Researcher: How does a binder cover exposed hydrophobic side chains when charged ones lie right beside them? That is the problem on the helices and loop of this site on the TraR/DksA C4-type zinc finger protein from Sulfurovum sp.

The target sequence is: MLNTKLEKDRLSIKTKLDKELIQTNAQIEELGSFADVVSPESSLGDVISFDPMNKEEVCQRELKRAYIRKRKLLFMLEHLEDISSFLCNVCGKEIAIERLLLMPKAGRCGDCATAS

The starting minibinder, 93 residues long, is: SVDFSKFSSLNKAKAAMDVFVIALQVMQKYGVPDALSKALRIGREGKKVIENGTLEELEKVIREANKGLDEPLSEKIVKEIMKYVRKGAERLQ

The two are predicted to dock like this:
């Protein structure tokens, strides 16, 4: 019975990780399409922006961040055998993937962390 | 007033990048949650119009994309995005 629950938890978390990975891959593809404008010969007449950062640099920065997110998701998928790191040590519920992306060793879900 | 169908392929691509980058930067200025996802959606819809549309149609599509968000951007934020998008489009014209 307990092993069956752990297997169900593992499948649930894997499904969420797979969904996040698909979304991140789609973001990488879209960001790449915007970043393809970037070259010295094609950078004529930059658009005025309130941020002094070059728009090409903004696209590249976000692309790098998306690749880092992808790497973290792949690492979580590879370590799904250690299911306890994905579950709240107080209530036993899944820790949100976004929380684990920021704090890989969070230990508690958002609700238990804020309950003092 | 701006007719994107008359832009070169390069300037169409620059205009599309501007929509995405400006939306992202304005949203980040105001601390909008999920700014990247929202800016990508706005940029995707804007890119479609930039192929053969006008600045007026672009504004309409940006506002329609905004209405489709779970948490739409305020009118102040949309106006600020359009201010810079308009300036960029006129400069590329």

Modeller: Every structure and binding change here is computed from a model of the interface, not measured. The binder's first helix lays Met17, Phe20, Val21 and Leu24 against the target, and its second adds Leu40 and a salt bridge from Arg44 to target Glu30. Each trial makes replacements in the parent, the best binder so far, and is compared with it.

Researcher: Assume Gln28Asn is introduced. Is binding predicted to drop?

Modeller: No, it's predicted to stay level, so the parent stands. Gln28, on the first helix, only grazes target Arg61 and Glu62, and the shorter amide still brushes that arginine. There seems little to lose.

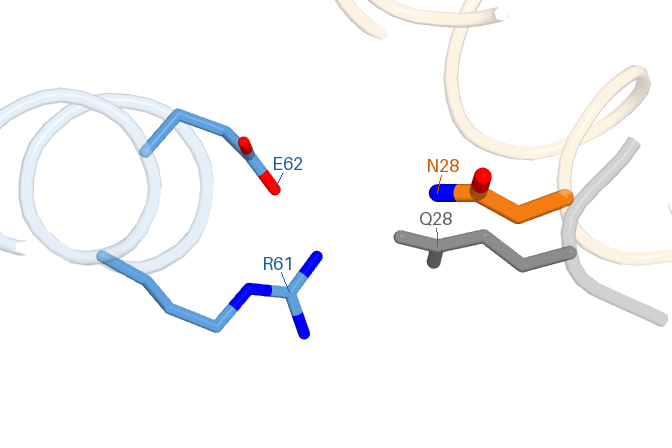
Gln28Asn near target Arg61 and Glu62, with the old side chain gray, the new one orange and target residues blue. These views use one predicted model apiece and draw its polar contacts as dashes; the discussion ignores those that don't recur across predictions.

Researcher: Should Ala13Phe+Val21Gln be avoided?

Modeller: Yes, predicted binding drops sharply. In the parent, Ala13 skims target Val37, and Val21 rests against target Lys55 and Val58. The variant has no reliable pose, so crowding by phenylalanine and burial of a polar glutamine are only possible explanations.

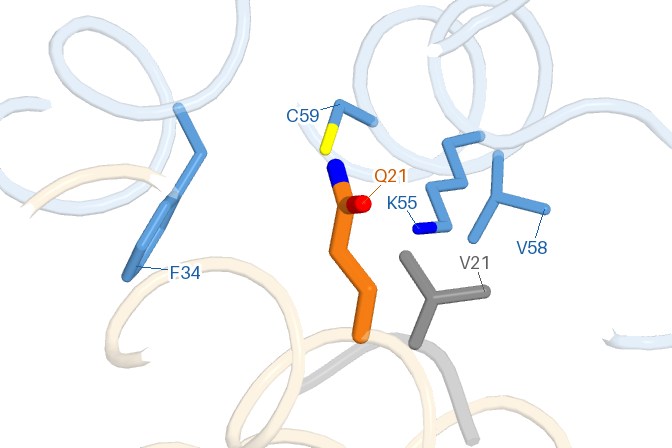
Val21Gln with target Phe34, Lys55, Val58 and Cys59.

Researcher: Would one anticipate weaker binding from Ile22Leu+Tyr84Trp+Gly88Ser+Leu92Phe?

Modeller: No, comparable binding is anticipated, and none is kept. Leu22 and Trp84 trade faint contacts around target Val47 for packing against target Lys55 and Phe50, respectively, while binder positions 88 and 92 stay disengaged. Gln25 loses its hydrogen bond to target Asp51, perhaps offsetting the gains.

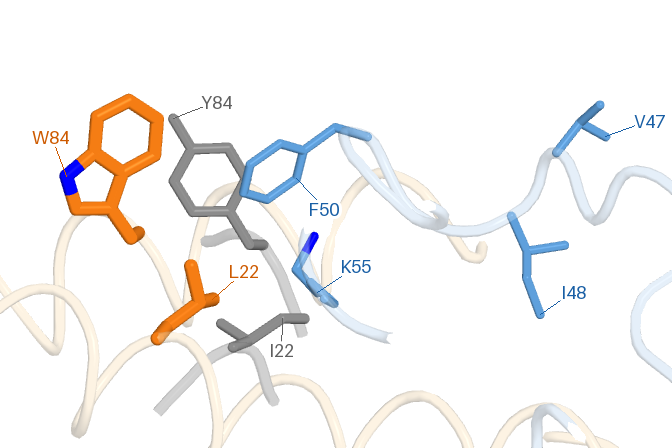
Ile22Leu+Tyr84Trp with target Val47, Ile48, Phe50 and Lys55.

Researcher: With Phe20Asp+Gln28Lys, does the binder become less sticky?

Modeller: Yes, far less sticky in the prediction, with no dependable placement. Phe20 normally nestles against target Leu31, Phe34 and Cys59. A small carboxylate would suit that hydrophobic patch poorly, though the lysine's share can't be separated.

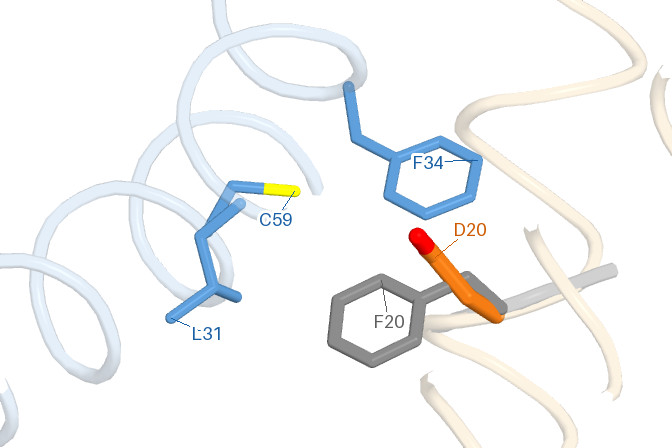
Phe20Asp laid onto the parent's pose, with target Leu31, Phe34 and Cys59.

Researcher: If we swap in Leu10Phe+Leu24Ala+Gly88Asn+Leu92Ala, does the binder hold on any differently?

Modeller: Yes, it's predicted to lose much of its hold. Of the original residues, only Leu24 makes substantial contact, against target Glu62, while Leu10 just reaches target Val37. Trimming Leu24 may remove useful packing, but the variant's placement is too uncertain to tell.

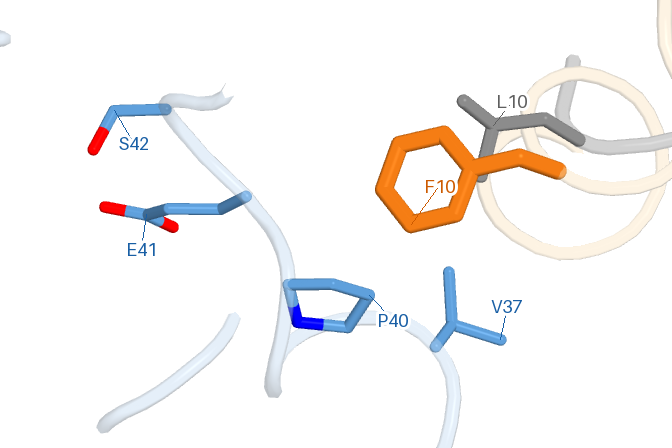
Leu10Phe with target Val37, Pro40, Glu41 and Ser42.

Researcher: Assume Leu10Glu+Leu36Met+Gly88Tyr+Leu92Phe is introduced. Is binding predicted to drop?

Modeller: Yes, it's predicted to drop. Met36, on the second helix, adds contact with target Leu31, and Tyr88 reaches target Leu44 and Val47. However, Phe20 loses target Cys59 and Val21 loses target Val58. The new contacts may come at the expense of central packing.

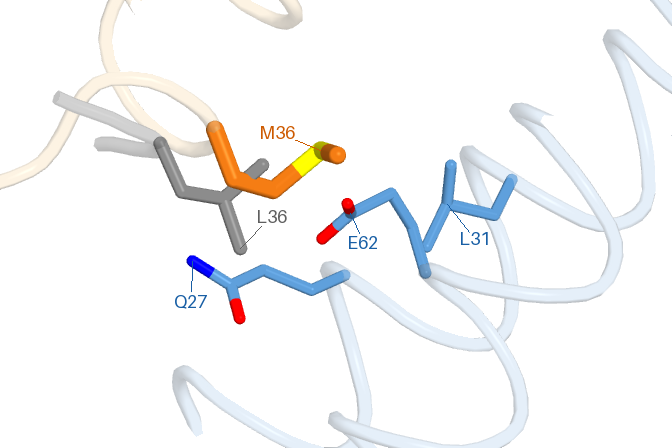
Leu36Met with target Gln27, Leu31 and Glu62.

Researcher: Should Ala16Val+Met17Phe+Leu40Ile+Tyr84Ala be avoided?

Modeller: Yes, modelled binding falls steeply, and no trustworthy pose emerges. The parent's flexible Met17 fits among target Val37, Lys55, Glu56 and Cys59, while Leu40 meets target Gln27, Leu31 and Phe34. A rigid ring or altered branching could spoil those fits, but no replacement is isolated.

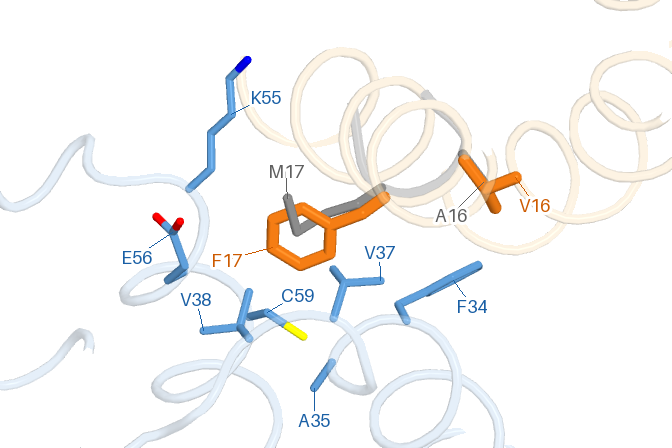
Ala16Val+Met17Phe with target residues including Phe34, Val37, Lys55 and Cys59.

Researcher: Would one anticipate Leu10Gly+Tyr84Trp binding less well than the parent?

Modeller: No, similar binding is anticipated, so the parent stays. On the fourth helix, Trp84 lies against target Val47, Ile48 and Phe50, where tyrosine made only glancing contact. Gly10 gives up a faint touch on target Val37, and Gln25 again loses its bond to target Asp51. More hydrophobic contact brings no evident net gain.

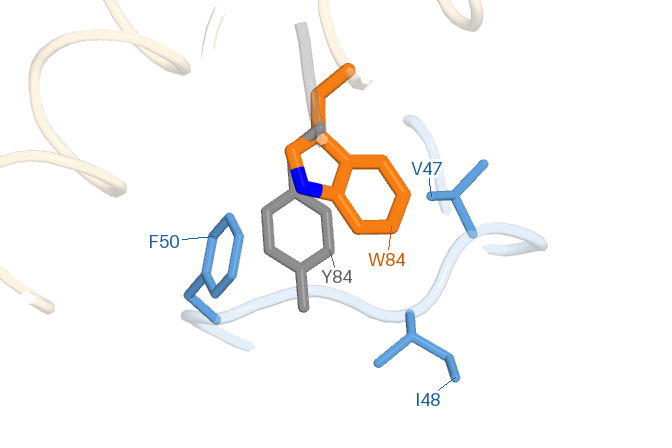
Tyr84Trp with target Val47, Ile48 and Phe50.

Researcher: With Gln28Arg+Gly88Glu, does the binder become less sticky?

Modeller: No, it's predicted to become stickier, and this becomes the parent. Arg28 forms a salt bridge with target Glu62, which glutamine hardly reached, despite sitting near the positive target Arg65. Glu88 pairs with target Lys55, where glycine offered nothing. Charge matching plausibly helps, though neither bridge can take the credit alone.

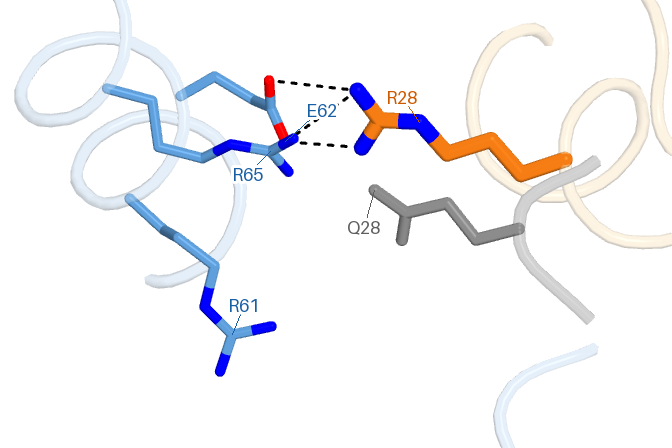
Gln28Arg with target Arg61, Glu62 and Arg65.

Researcher: If we swap in Leu24Glu+Arg91Gln, does the hold change?

Modeller: Yes, the computed hold is much weaker, with no settled pose. Leu24 lies against target Glu62, so glutamate there would probably bring negative charges together. Arg91 only skims target Ser43, but its loss may also matter.

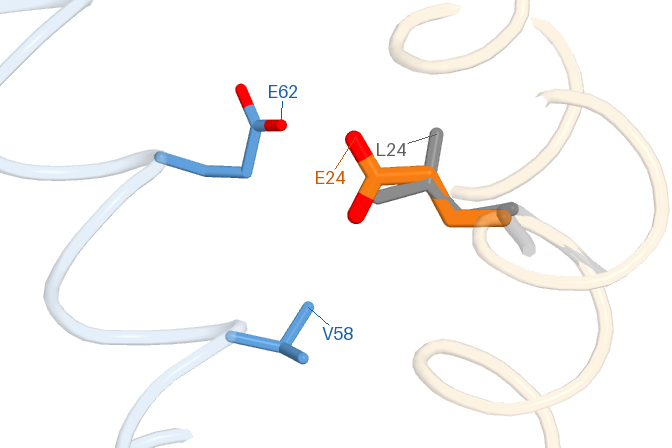
Leu24Glu with target Val58 and Glu62.

Researcher: Assume Met17Gln is introduced. Is binding predicted to drop?

Modeller: No, it's predicted to rise, and Gln17 is carried forward. It keeps methionine's packing against target Val37 and Lys55, gives up target Glu56 and Cys59, and adds hydrogen bonds to target Ser39 and the backbone of target Phe34 and Val37. The amide seems to satisfy polar groups where the target's helix gives way to a loop.

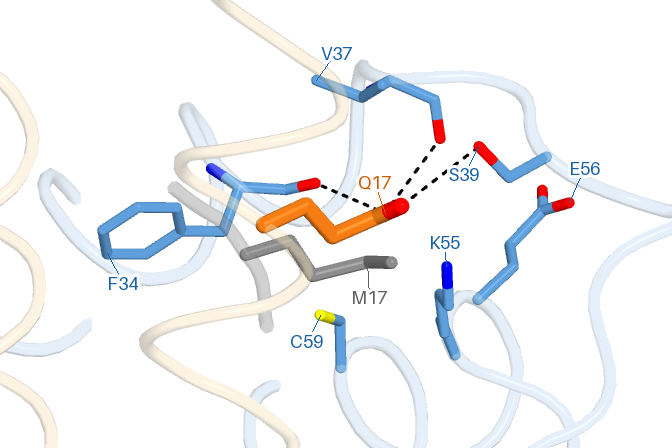
Met17Gln with target residues including Phe34, Val37, Ser39 and Lys55.

Researcher: Should Ser37Asn be avoided?

Modeller: Not necessarily; it's predicted to be neutral, and the parent keeps serine. Either side chain hydrogen-bonds from the second helix to target Gln27, so they appear to do the same job.

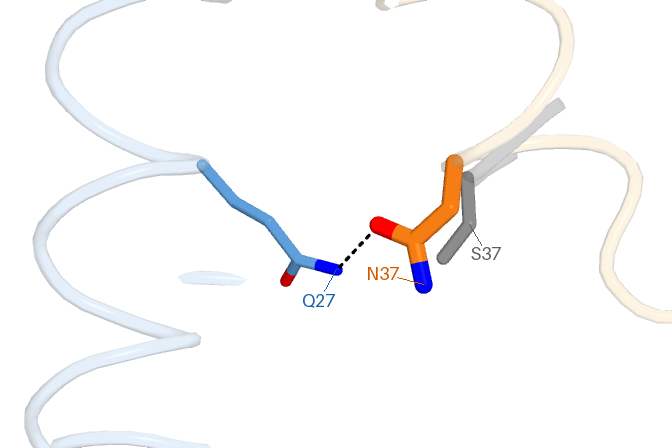
Ser37Asn with target Gln27.

Researcher: Would one anticipate weaker binding from Gln17Met+Leu36Phe+Gly43Ser+Arg91Glu?

Modeller: Yes, much weaker binding is anticipated, and the binder can't be placed reliably. Methionine forfeits Gln17's hydrogen bonds, but earlier parents accommodated it, so other replacements probably contribute. Phe36 might crowd target Leu31, or Ser43 might put a hydroxyl against target Phe34. Removing Arg91's like charge near target Lys55 evidently doesn't compensate.

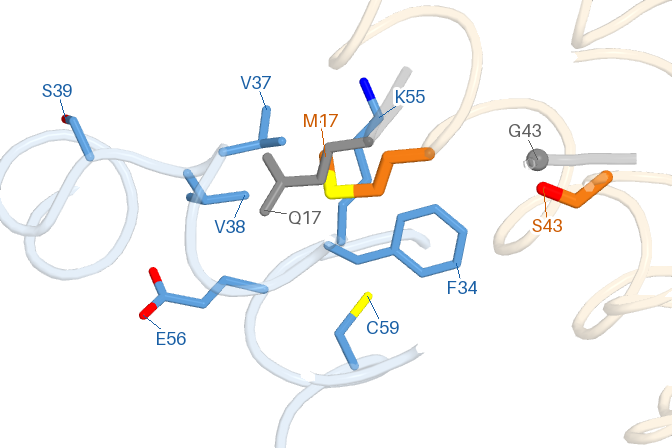
Gln17Met+Gly43Ser with target residues including Phe34, Val37, Ser39 and Lys55.

Researcher: Does Asp18Leu+Phe20Trp+Leu40Phe+Arg44Leu make the binder less sticky?

Modeller: Yes, it's expected to be far less sticky. It removes the salt bridges from Asp18 to target Lys55 and from Arg44 to target Glu30, while enlarging the side chains facing target Leu31 and Phe34. Without a credible pose, lost charge pairing and overpacking both remain candidates.

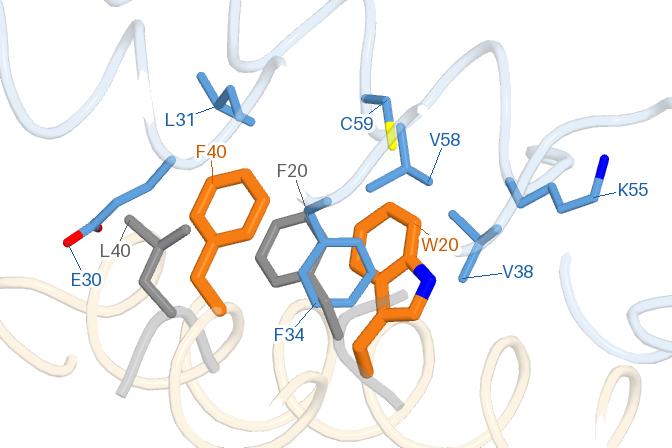
Phe20Trp+Leu40Phe with target residues including Glu30, Leu31, Phe34 and Cys59.

Researcher: If we swap in Phe20Glu+Lys29Gly, does the binder hold on differently?

Modeller: Yes, its predicted hold weakens greatly, leaving no clear pose. A carboxylate again replaces the ring facing target Leu31, Phe34 and Cys59, probably at a desolvation cost. Glycine also removes Lys29's contact with target Phe50 and may loosen the first helix.

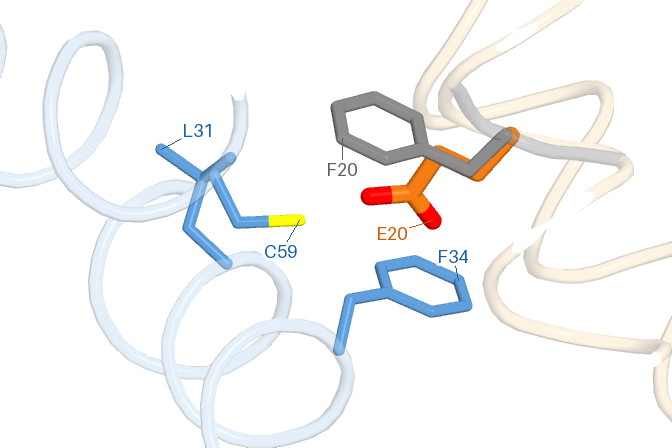
Phe20Glu laid onto the parent's pose, with target Leu31, Phe34 and Cys59.

Researcher: Assume Val2Ile+Leu24Met+Gly43Ala+Glu88Ala is introduced. Is binding predicted to drop?

Modeller: No, it's predicted to rise, and all four enter the parent. Met24 keeps leucine's contact with target Glu62 and extends to target Val58. Ala43 sets a methyl against target Phe34, which glycine scarcely met, and Gln25 regains its hydrogen bond to target Asp51. Ile2 makes no lasting contact. Ala88 surrenders the bridge to target Lys55, so that bridge appears dispensable here, perhaps outweighed by closer packing.

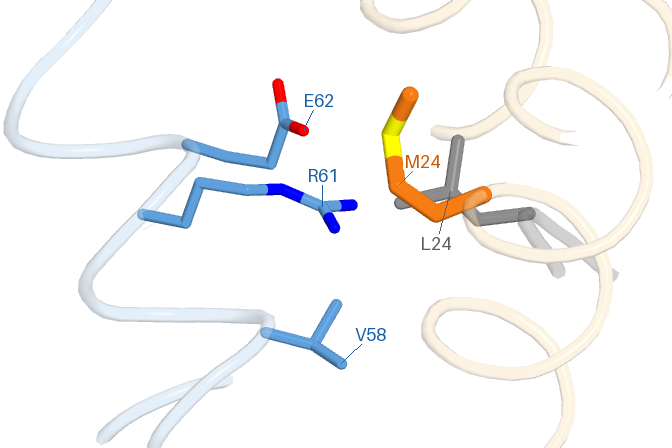
Leu24Met with target Val58, Arg61 and Glu62.

Researcher: Should Phe20Tyr+Leu36Ile+Lys87Phe+Ala88Ser be avoided?

Modeller: Yes, predicted binding drops heavily. Tyrosine would bring a hydroxyl to the hydrophobic patch under Phe20, isoleucine could disturb Leu36's fit against target Gln27 and Leu31, and Phe87 replaces a lysine resting on target Val47. With the pose uncertain, the cause stays open.

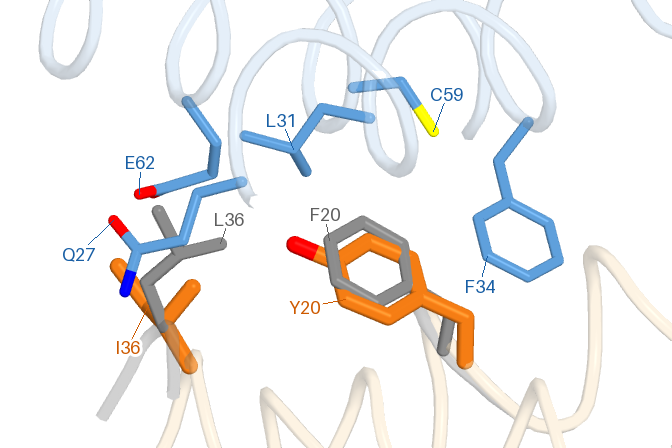
Phe20Tyr+Leu36Ile with target Gln27, Leu31, Phe34, Cys59 and Glu62.

Researcher: Would one anticipate Leu40Val+Glu80Gln binding less well than the parent?

Modeller: Yes, far weaker binding is anticipated. Leu40 spans target Gln27, Glu30 and Phe34, whereas the shorter valine retains only the glutamate. The bridges from Arg28 to target Glu62 and Arg44 to target Glu30 also vanish, although Lys14 gains one with target Glu41. Binder position 80 grazes target Phe50 either way, making valine the likelier cause.

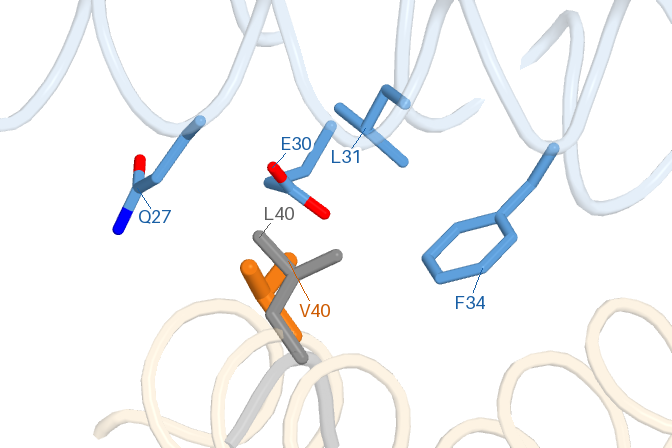
Leu40Val with target Gln27, Glu30, Leu31 and Phe34.

Researcher: Which design comes out best overall?

Modeller: The one carrying Val2Ile+Met17Gln+Leu24Met+Gln28Arg+Gly43Ala+Gly88Ala relative to the start. It's predicted to bind far better, with a confidently modelled interface.

Its sequence is: SIDFSKFSSLNKAKAAQDVFVIAMQVMRKYGVPDALSKALRIAREGKKVIENGTLEELEKVIREANKGLDEPLSEKIVKEIMKYVRKAAERLQ

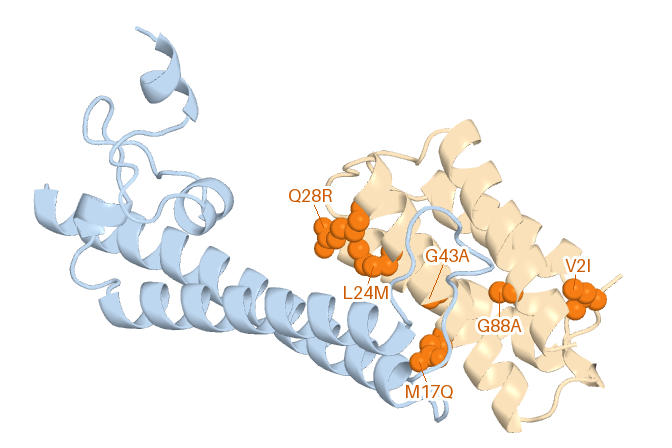
The final complex, with the target pale blue, the binder pale orange and side chains that differ from the start as orange spheres.

Researcher: So what does this target want from a binder?

Modeller: The predictions favor a closely fitted hydrophobic centre: Phe20, Leu36, Leu40 and Ala43 over the patch around target Leu31 and Phe34, with Val21 and Met24 against target Val58. Beside it, they favor an amide at binder position 17 that can bond to the target's backbone, the only gain traced to a single replacement. Around the rim they favor complementary charges, with Asp18, Arg28 and Arg44 meeting target Lys55, Glu62 and Glu30, respectively.

They disfavor variants with acids at binder positions 20 or 24, other rings in place of Phe20, a polar residue for Val21, or a reshaped Leu40, though all those warnings come from combined replacements. Extra aromatic bulk against the target's loop brings no predicted gain in the combinations tried.